Client: The site on this cupin type-2 domain-containing protein from Simkania mixes greasy strand residues with loops rich in charged and polar groups. How can a nanobody cover the first without mismatching the second?

The target sequence is MEKRFHFQAMEWEPIKNKLSIRQVDGKNITILNAQFEKGCLVERHQHANEQVSYVLKGCLKGTVGENEYLLKEGDAILIPPNIPHDWKALEDTITLEVFSPTREKPQFND

The starting nanobody is QVQLQESGGGLVQPGGSLRLSCAASGTLIEDNLMGWYRQAPGKERELVASITSNGKTRYAESVEGRFTISRDNVKNTLYLQMNSLKPEDTAMYYCRDFFWYSWGQGTQVTVSS

Co-folded model of the target and the binder:
């Protein structure tokens, strides 16, 4: 069964200093908005998920593999599995992030 | 590479206390949303407590008032203080870094007379 989401109705959840997300998990894909405050650093890391980062607003600078990138509004980058990458938000930035396979979010059982 | 190592589990009588520790390397836990999960036999893992980078804590209803999550940023270690333990708290307890999606190997807590 298809499911519609309205991201703008979802609350931001702080996940890291200067970084909040609003996240939807499907069976095989995670899609989320990430909101970076200016100066937010995501230190060099890697994961098995294939990832696409798409800048909706703002500007990210960073490295994917051995190459440097500056991503502005409308830019996207596909990050293959297990490729090291890092980011710095040069201004307040909002992205759309897609991961495959899914990544679990924190959720309490009420 | 992020690594998390839990310790401090054991056998305790009902009403007793334990403090779990999670030593972290490869990340500064003060920067990330951190949490404790538990998994009882035959059940799915459940989130027990979380703490944000700015120190805001949240708890599962079943443990609120009895458990306290905290951290020591100098030692880069996350804690779960568990008081007034009940048999239903028996589980394997796991530390989790939600930004890096990392788990520890777990530490067993058994509450029985």
């Amino acid at each position: 069964m298809e499911k519609r989401f309205h991201f703008q109705a979802m609350e931001w959840e702080p996940i890291k200093n200067k970084l909040s997300i609003r996240q939807v998990d499907g069976k095989n894909i995670t899609i989320l908005n990430a909101q970076f405050e200016k100066g937010c650093l995501v230190e060099r890391h890697q994961h098995a998920n294939e990832q696409v980062s798409y800048v909706l607003k703002g500007c990210l600078k960073g490295t994917v593999g051995e190459n440097e990138y500056l991503l502005k509004e409308g830019d996207a980058i596909l990050i293959p599995p297990n490729i090291p990458h890092d980011w710095k938000a040069l201004e307040d930035t909002i992205t759309l992030e897609v991961f495959s396979p899914t990544r679990e979010k924190p959720q309490f059982n009420d | 590479q992020v690594q998390l190592q839990e310790s401090g589990g054991g056998l305790v009588q009902p009403g007793g206390s334990l403090r779990l520790s999670c030593a972290a390397s490869g990340t500064l836990i003060e920067d990330n949303l951190m949490g404790w999960y538990r998994q009882a036999p035959g059940k799915e893992r459940e989130l027990v407590a979380s703490i944000t980078s700015n120190g805001k804590t949240r708890y599962a209803e079943s443990v609120e008032g009895r458990f306290t999550i905290s951290r020591d940023n100098v030692k880069n270690t996350l804690y779960l203080q568990m008081n007034s333990l009940k048999p239903e708290d028996t589980a394997m307890y796991y530390c989790r870094d939600f930004f890096w999606y990392s788990w520890g190997q777990g530490t067993q807590v058994t509450v029985s007379s």

Consultant: Each round offers a clue. All structures and outcomes here are computed, not measured. Numbering is sequential along each chain, with no antibody scheme.

Client: In the binder, S50 grazes target F108, F99 rests on target I15, K16, L19 and V42, and W100 on target E43 and H45. Does S50E+F99Q+W100Y improve binding?

Consultant: No, predicted binding is worse, so the starting design stays. No reliable pose emerges. A polar glutamine may suit that greasy patch poorly, though any of the mutations could be responsible.

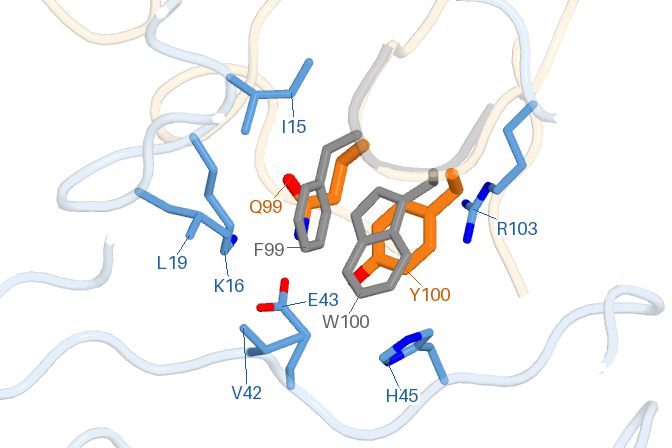
F99Q+W100Y on the earlier pose near target I15, L19 and H45, with old side chains gray, new ones orange and target residues blue. The close-ups each come from a single predicted structure, whose polar contacts are dashed; a bond that most other predictions lack is treated as absent in the text.

Client: Binder R96 forms a salt bridge with target E104, and W100 lies against target E43 and H45. True or false: with R96Y+W100P, the nanobody binds less well.

Consultant: False; it is predicted to bind better, and both mutations carry forward. Y96 packs against target E104, while P100 touches target H45 and hydrogen-bonds to it through the backbone. Proline may steady CDR3, but its share of the gain is unknown.

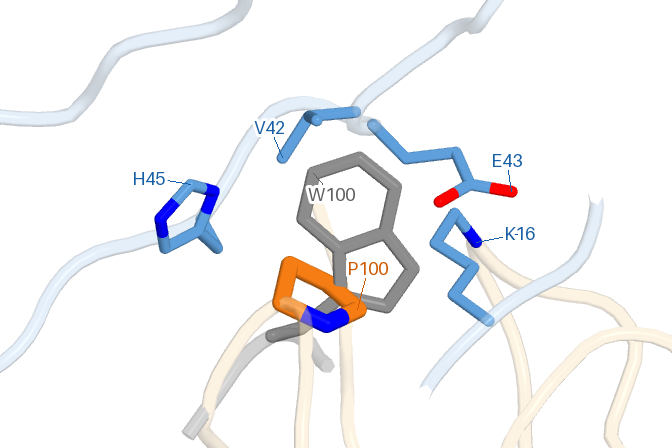
W100P beside target E43 and H45, with the old binder laid onto the new pose.

Client: In CDR1, N32 hydrogen-bonds to target K16. L33 pairs backbones with target I15 and touches both it and P106. Would swapping in N32D+L33I be an upgrade?

Consultant: No, a large predicted downgrade, with no trustworthy pose. Isoleucine branches close to the backbone and might disturb that pairing.

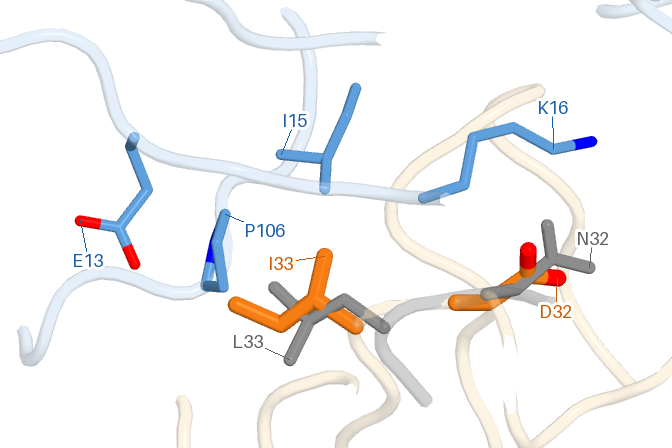
N32D+L33I near target I15, K16 and P106.

Client: Binder R58 pairs with target E13 and leans on F108. Binder Y101 contacts target H47, N49 and R103, hydrogen-bonding to N49. Does R58V+Y101E render the binder less effective?

Consultant: Yes, far less effective in the prediction, and its placement becomes uncertain. Glutamate could attract target R103, but probably cannot replace a ring's broad surface. Valine also gives up the salt bridge.

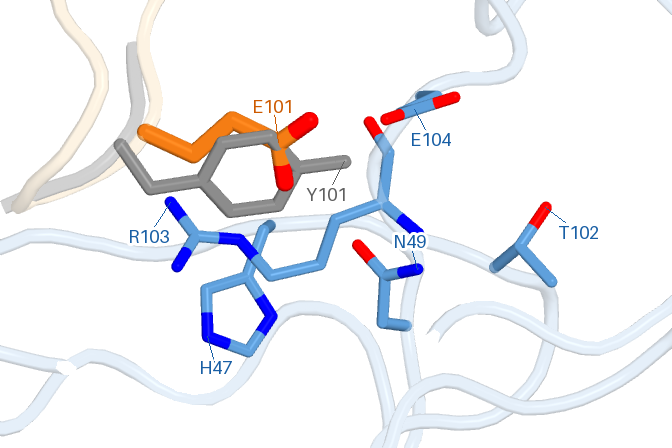
Y101E near target H47, N49 and R103.

Client: Binder L33 and R58 keep those contacts, while F98 lies on target I15, K105 and P106, its backbone bonded to R103. Could L33A+R58K+F98Y give a tighter hold?

Consultant: Yes, a much tighter predicted hold, making this the best design so far. The pose shifts. A33 keeps the backbone pairing, K58 bonds to target Q107's backbone, and Y98 additionally reaches target E104 and F108. The smaller alanine may let the binder resettle, though no mutation can be credited alone.

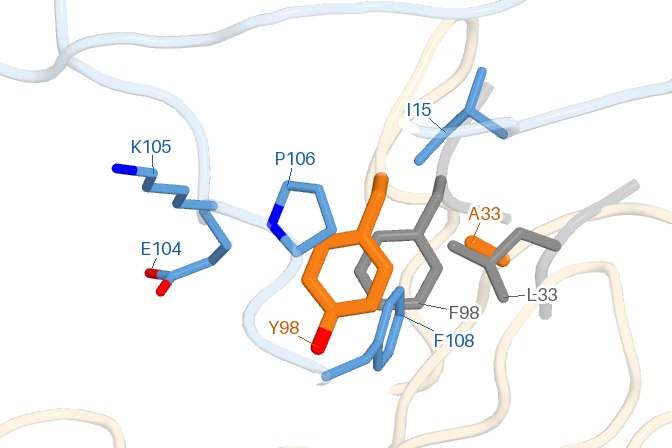
L33A+F98Y among target I15, E104, K105, P106 and F108.

Client: In CDR2, T52 touches target F108, and N54 has no lasting partner. Does T52I+N54S disrupt association?

Consultant: Yes, modelled association suffers greatly. I52 still meets target F108 and S54 remains unengaged, but binder S53 loses its hydrogen bond and packing with target P14. The loop may have been nudged out of place.

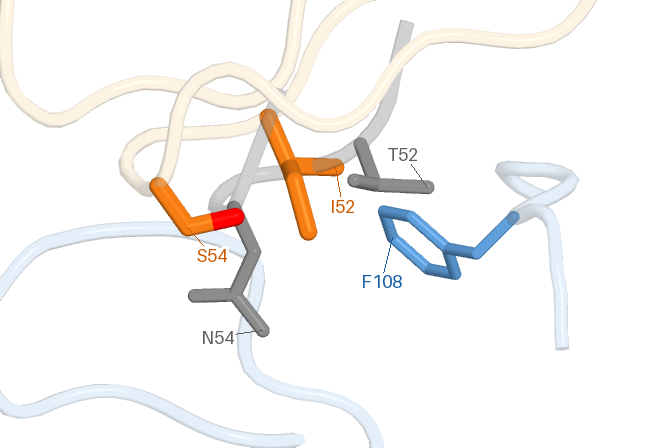
T52I+N54S beside target F108.

Client: Binder A33 pairs with target I15, and Y98 spreads across target I15, F108 and the stretch from R103 to P106. Does A33S+Y98N improve binding?

Consultant: No, predicted binding is far worse, and no dependable pose remains. Both mutations add polarity beside target I15, and asparagine probably covers too little of the surface the ring occupied.

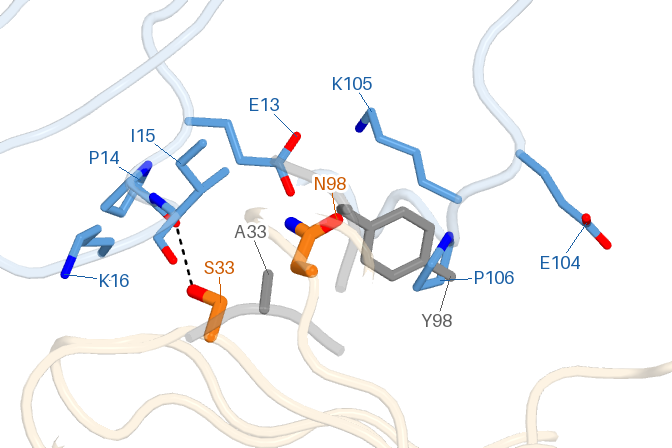
A33S+Y98N near target I15, K105 and P106.

Client: Binder G26 only brushes target E43, as D97 does target R103. True or false: G26N+D97E weakens binding.

Consultant: True, it is predicted to bind much less well, without a convincing pose. Such faint contacts don't explain that; loop shape might.

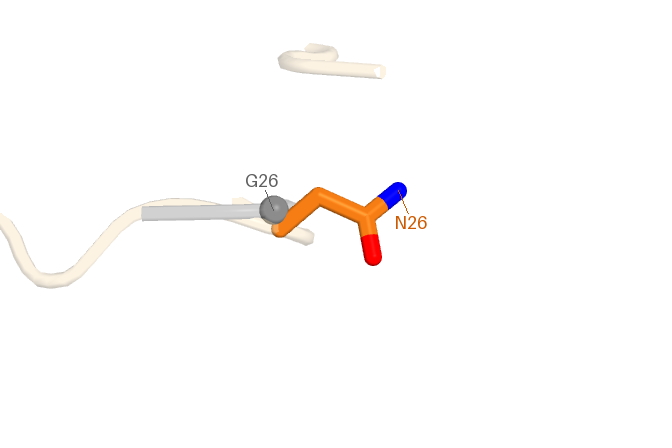
G26N, with no target residue close enough to draw.

Client: Binder L28 grazes target E43, while Y96 packs against target E104 and bonds to its backbone. Suppose someone swapped in L28R+Y96E. Would that be an upgrade?

Consultant: Yes, a predicted upgrade, and both mutations are kept. R28 only skims target K16 and E43, and E96 rests on target P106. Binder T27 gains a hydrogen bond to target K16, and binder Y37 one to target K105's backbone. The benefit may be indirect, since neither new charge forms a salt bridge with the target.

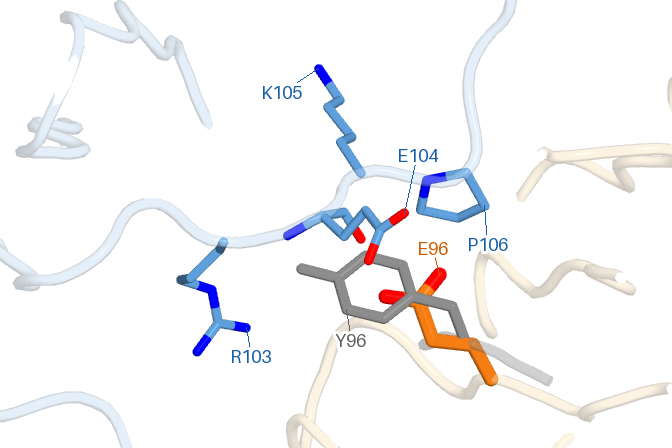
Y96E near target R103, E104, K105 and P106.

Client: Binder F99 now nestles among target I15, L19, I21, L32 and R103. Binder Y101 touches target H47 and R103 and bonds to E104's backbone. Does F99I+Y101R render the binder less effective?

Consultant: Yes, much less effective by prediction, with the pose unresolved. Both rings are gone, and the arginine may be repelled by target R103.

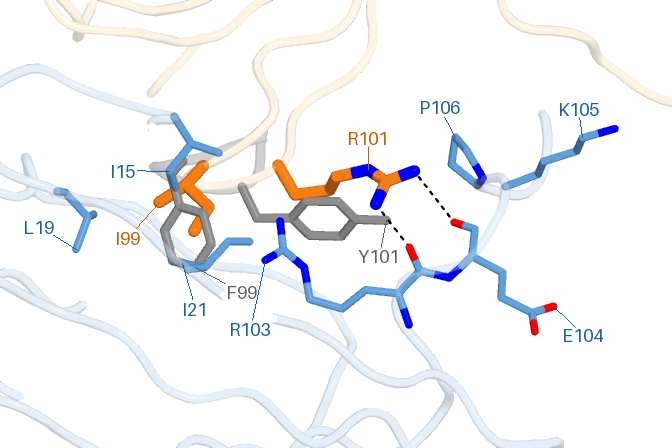
F99I+Y101R near target I15, L19, I21 and R103.

Client: Binder R28 skims target K16 and E43, and F99 fills that greasy pocket. Could R28P+F99L tighten the hold?

Consultant: No, the computed hold is far looser. L99 keeps target I15 and L19 but trades I21, L32 and R103 for V42 and H45. P28 just brushes target E43, and the binder's N-terminus loses hydrogen bonds. Leucine may fill the pocket poorly, or proline may distort CDR1.

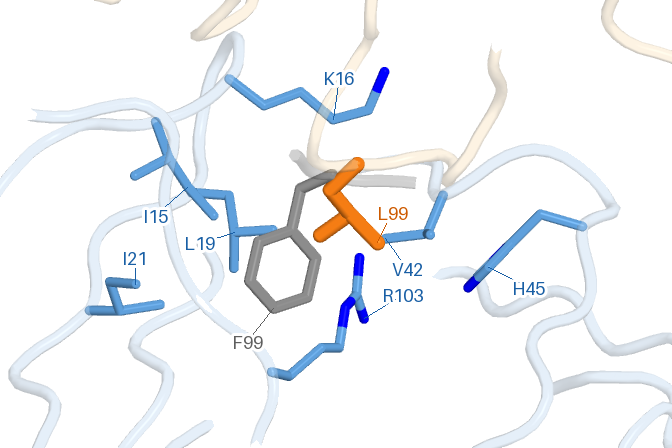
F99L among target I15, L19, I21, V42 and H45.

Client: Binder T27 hydrogen-bonds to target K16 and E43, and D31 touches target N17. Does T27V+D31V disrupt association?

Consultant: No, predicted association is about the same, and the best design so far stays. V27 packs against target E43, and V31 against target K16 and N17. Either the lost hydrogen bonds matter little or the packing compensates.

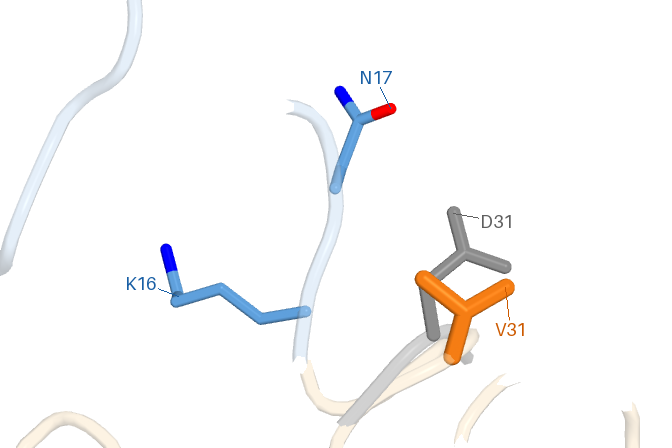
D31V beside target K16 and N17.

Client: Binder G35 has only glancing contact with target P106, as does S102 with target H45. Does G35N+S102Q improve binding?

Consultant: No, it makes predicted binding far worse. N35 meets target P106 and Q102 bonds to target Q46's backbone, but binder Y37, S50 and Y98 all lose contacts. Added bulk at 35 may displace its neighbors.

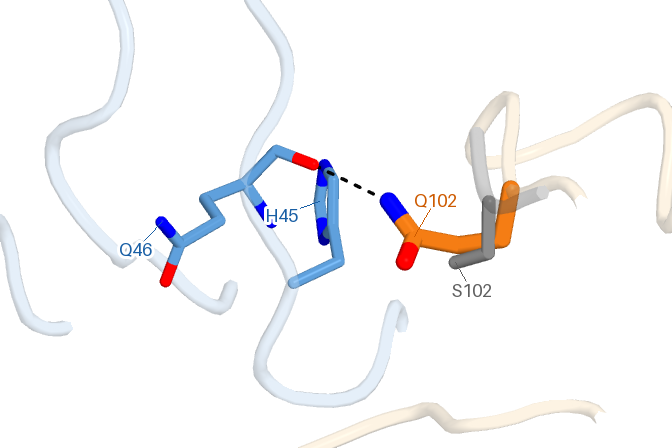
S102Q beside target H45 and Q46.

Client: Binder G26 brushes target E43, S50 touches target P106, and Y101 still engages target H47, R103 and E104. True or false: with G26H+S50G+Y101I, it binds less well.

Consultant: True, far less well in the model. H26 and G50 hardly reach the target. I101 packs against H47, R103 and the target's own F99, but lacks the bond to target E104. That loss may contribute, along with binder T27's lost bond to target K16.

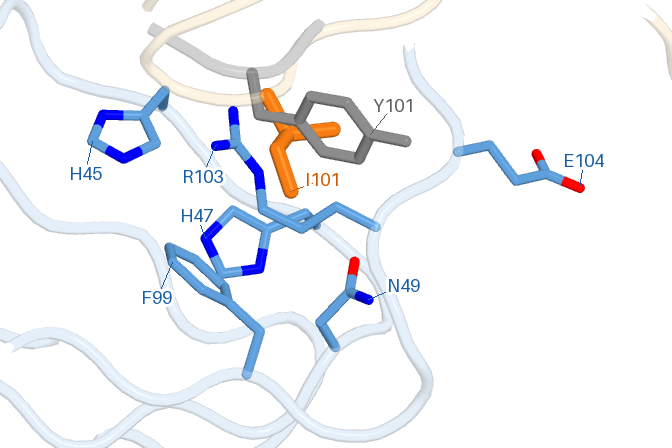
Y101I near target H47, F99, R103 and E104.

Client: Binder N32 lightly touches target I15, K16 and N17, and S102 skims target H45. Would N32P+S102G be an upgrade?

Consultant: No, a steep predicted downgrade, leaving no credible pose. Proline might strain the backbone beside binder A33, while glycine could loosen CDR3.

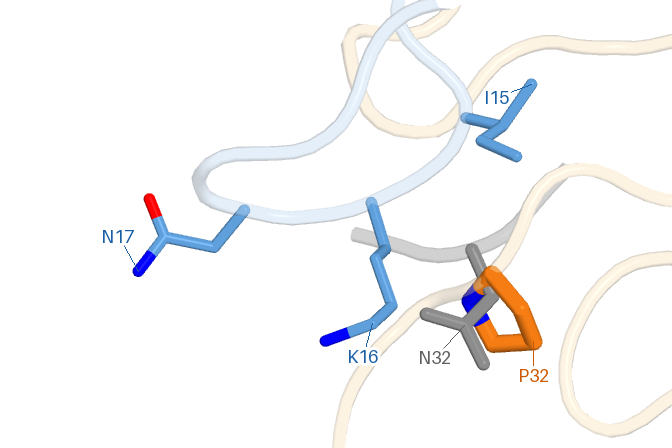
N32P near target I15, K16 and N17.

Client: Binder Y59 grazes target F108, F99 occupies the pocket by target L19, and Y101 lies against target H47 and R103. Does Y59F+F99Q+Y101T render the binder less effective?

Consultant: Yes, it is expected to be far less effective, and the model cannot place it reliably. Replacing both CDR3 rings with smaller polar groups seems a likelier cause than removing Y59's hydroxyl.

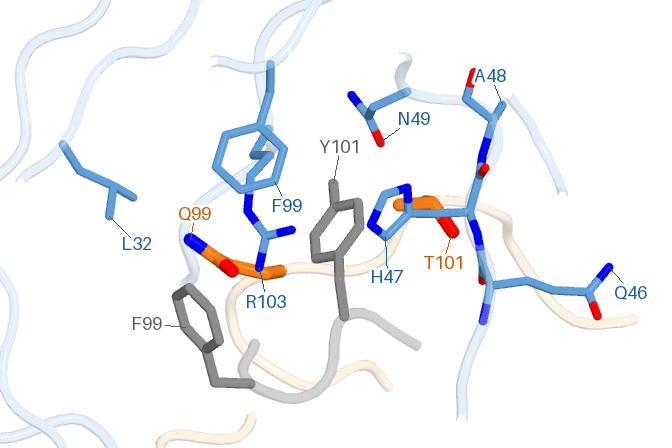
F99Q+Y101T on the earlier pose near target L32, H47 and R103.

Client: Binder G26 skims target E43, and N32 target I15, K16 and N17. Besides packing broadly, Y98 now hydrogen-bonds to target Q23. Could G26Y+N32D+Y98F give a tighter hold?

Consultant: No, a looser predicted hold. Y26 stays peripheral, and D32 gains a salt bridge with target K16. F98 keeps much of the packing but loses target I15 and the Q23 bond. The hydroxyl may matter, though the other mutations cloud that reading.

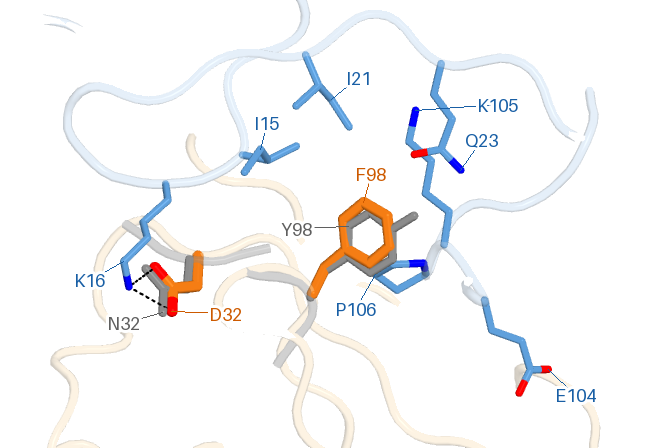
N32D+Y98F near target K16, I21, Q23 and P106.

Client: Binder G35 just reaches target P106, and Y98 spans target I15, Q23 and R103 through P106. Does G35L+Y98K disrupt association?

Consultant: Yes, severely, according to the prediction. L35 finds no stable partner. K98 pairs with target E13 and touches I15 but abandons the stretch from R103 to P106. A salt bridge seems a poor substitute for the ring.

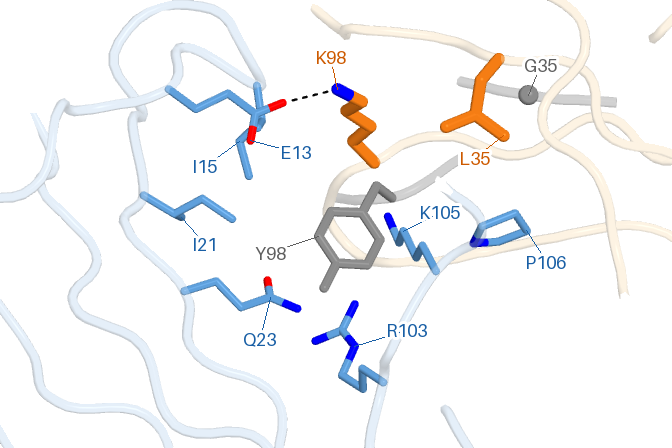
G35L+Y98K near target E13, I15, R103 and P106.

Client: Which design comes out best overall?

Consultant: The one carrying L28R+L33A+R58K+R96E+F98Y+W100P relative to the start. It is predicted to bind far better, with a confidently modelled interface.

Its sequence is QVQLQESGGGLVQPGGSLRLSCAASGTRIEDNAMGWYRQAPGKERELVASITSNGKTKYAESVEGRFTISRDNVKNTLYLQMNSLKPEDTAMYYCEDYFPYSWGQGTQVTVSS

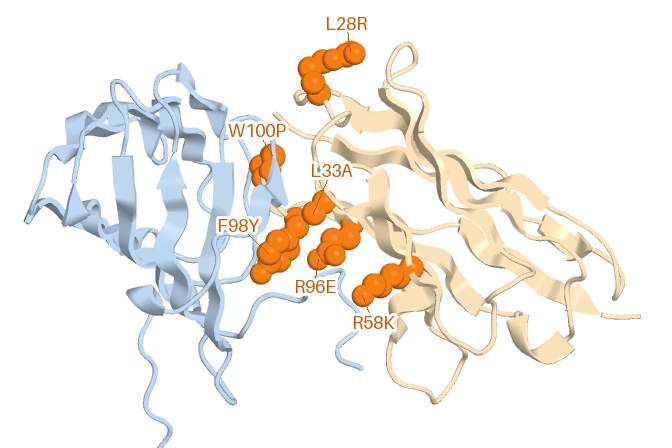
The final complex, with the target pale blue, the binder pale orange and side chains that differ from the start as orange spheres.

Client: So what does this target want from a binder?

Consultant: The predictions favor aromatic rings in CDR3. Binder Y98 covers target I15 and R103 through P106 and bonds to Q23. Binder F99 fills the pocket of target I15, L19, I21 and L32, and binder Y101 lies against target H47 and R103. Every variant that removed one of these rings fared worse, though always with other mutations present.

Around that core, they favor proline at binder position 100, against target H45, and a small alanine at 33, pairing backbones with target I15. Binder S53 bonds to target P14, while binder L47, K58 and A60 supply packing around target F108. Binder positions 27 and 31 appear to tolerate valine.

They argue against enlarging binder G26 or G35, putting proline in CDR1 at 28 or 32, and trading ring packing for charge. New salt bridges appear even in designs predicted to bind worse, so close fit looks like the safer guide.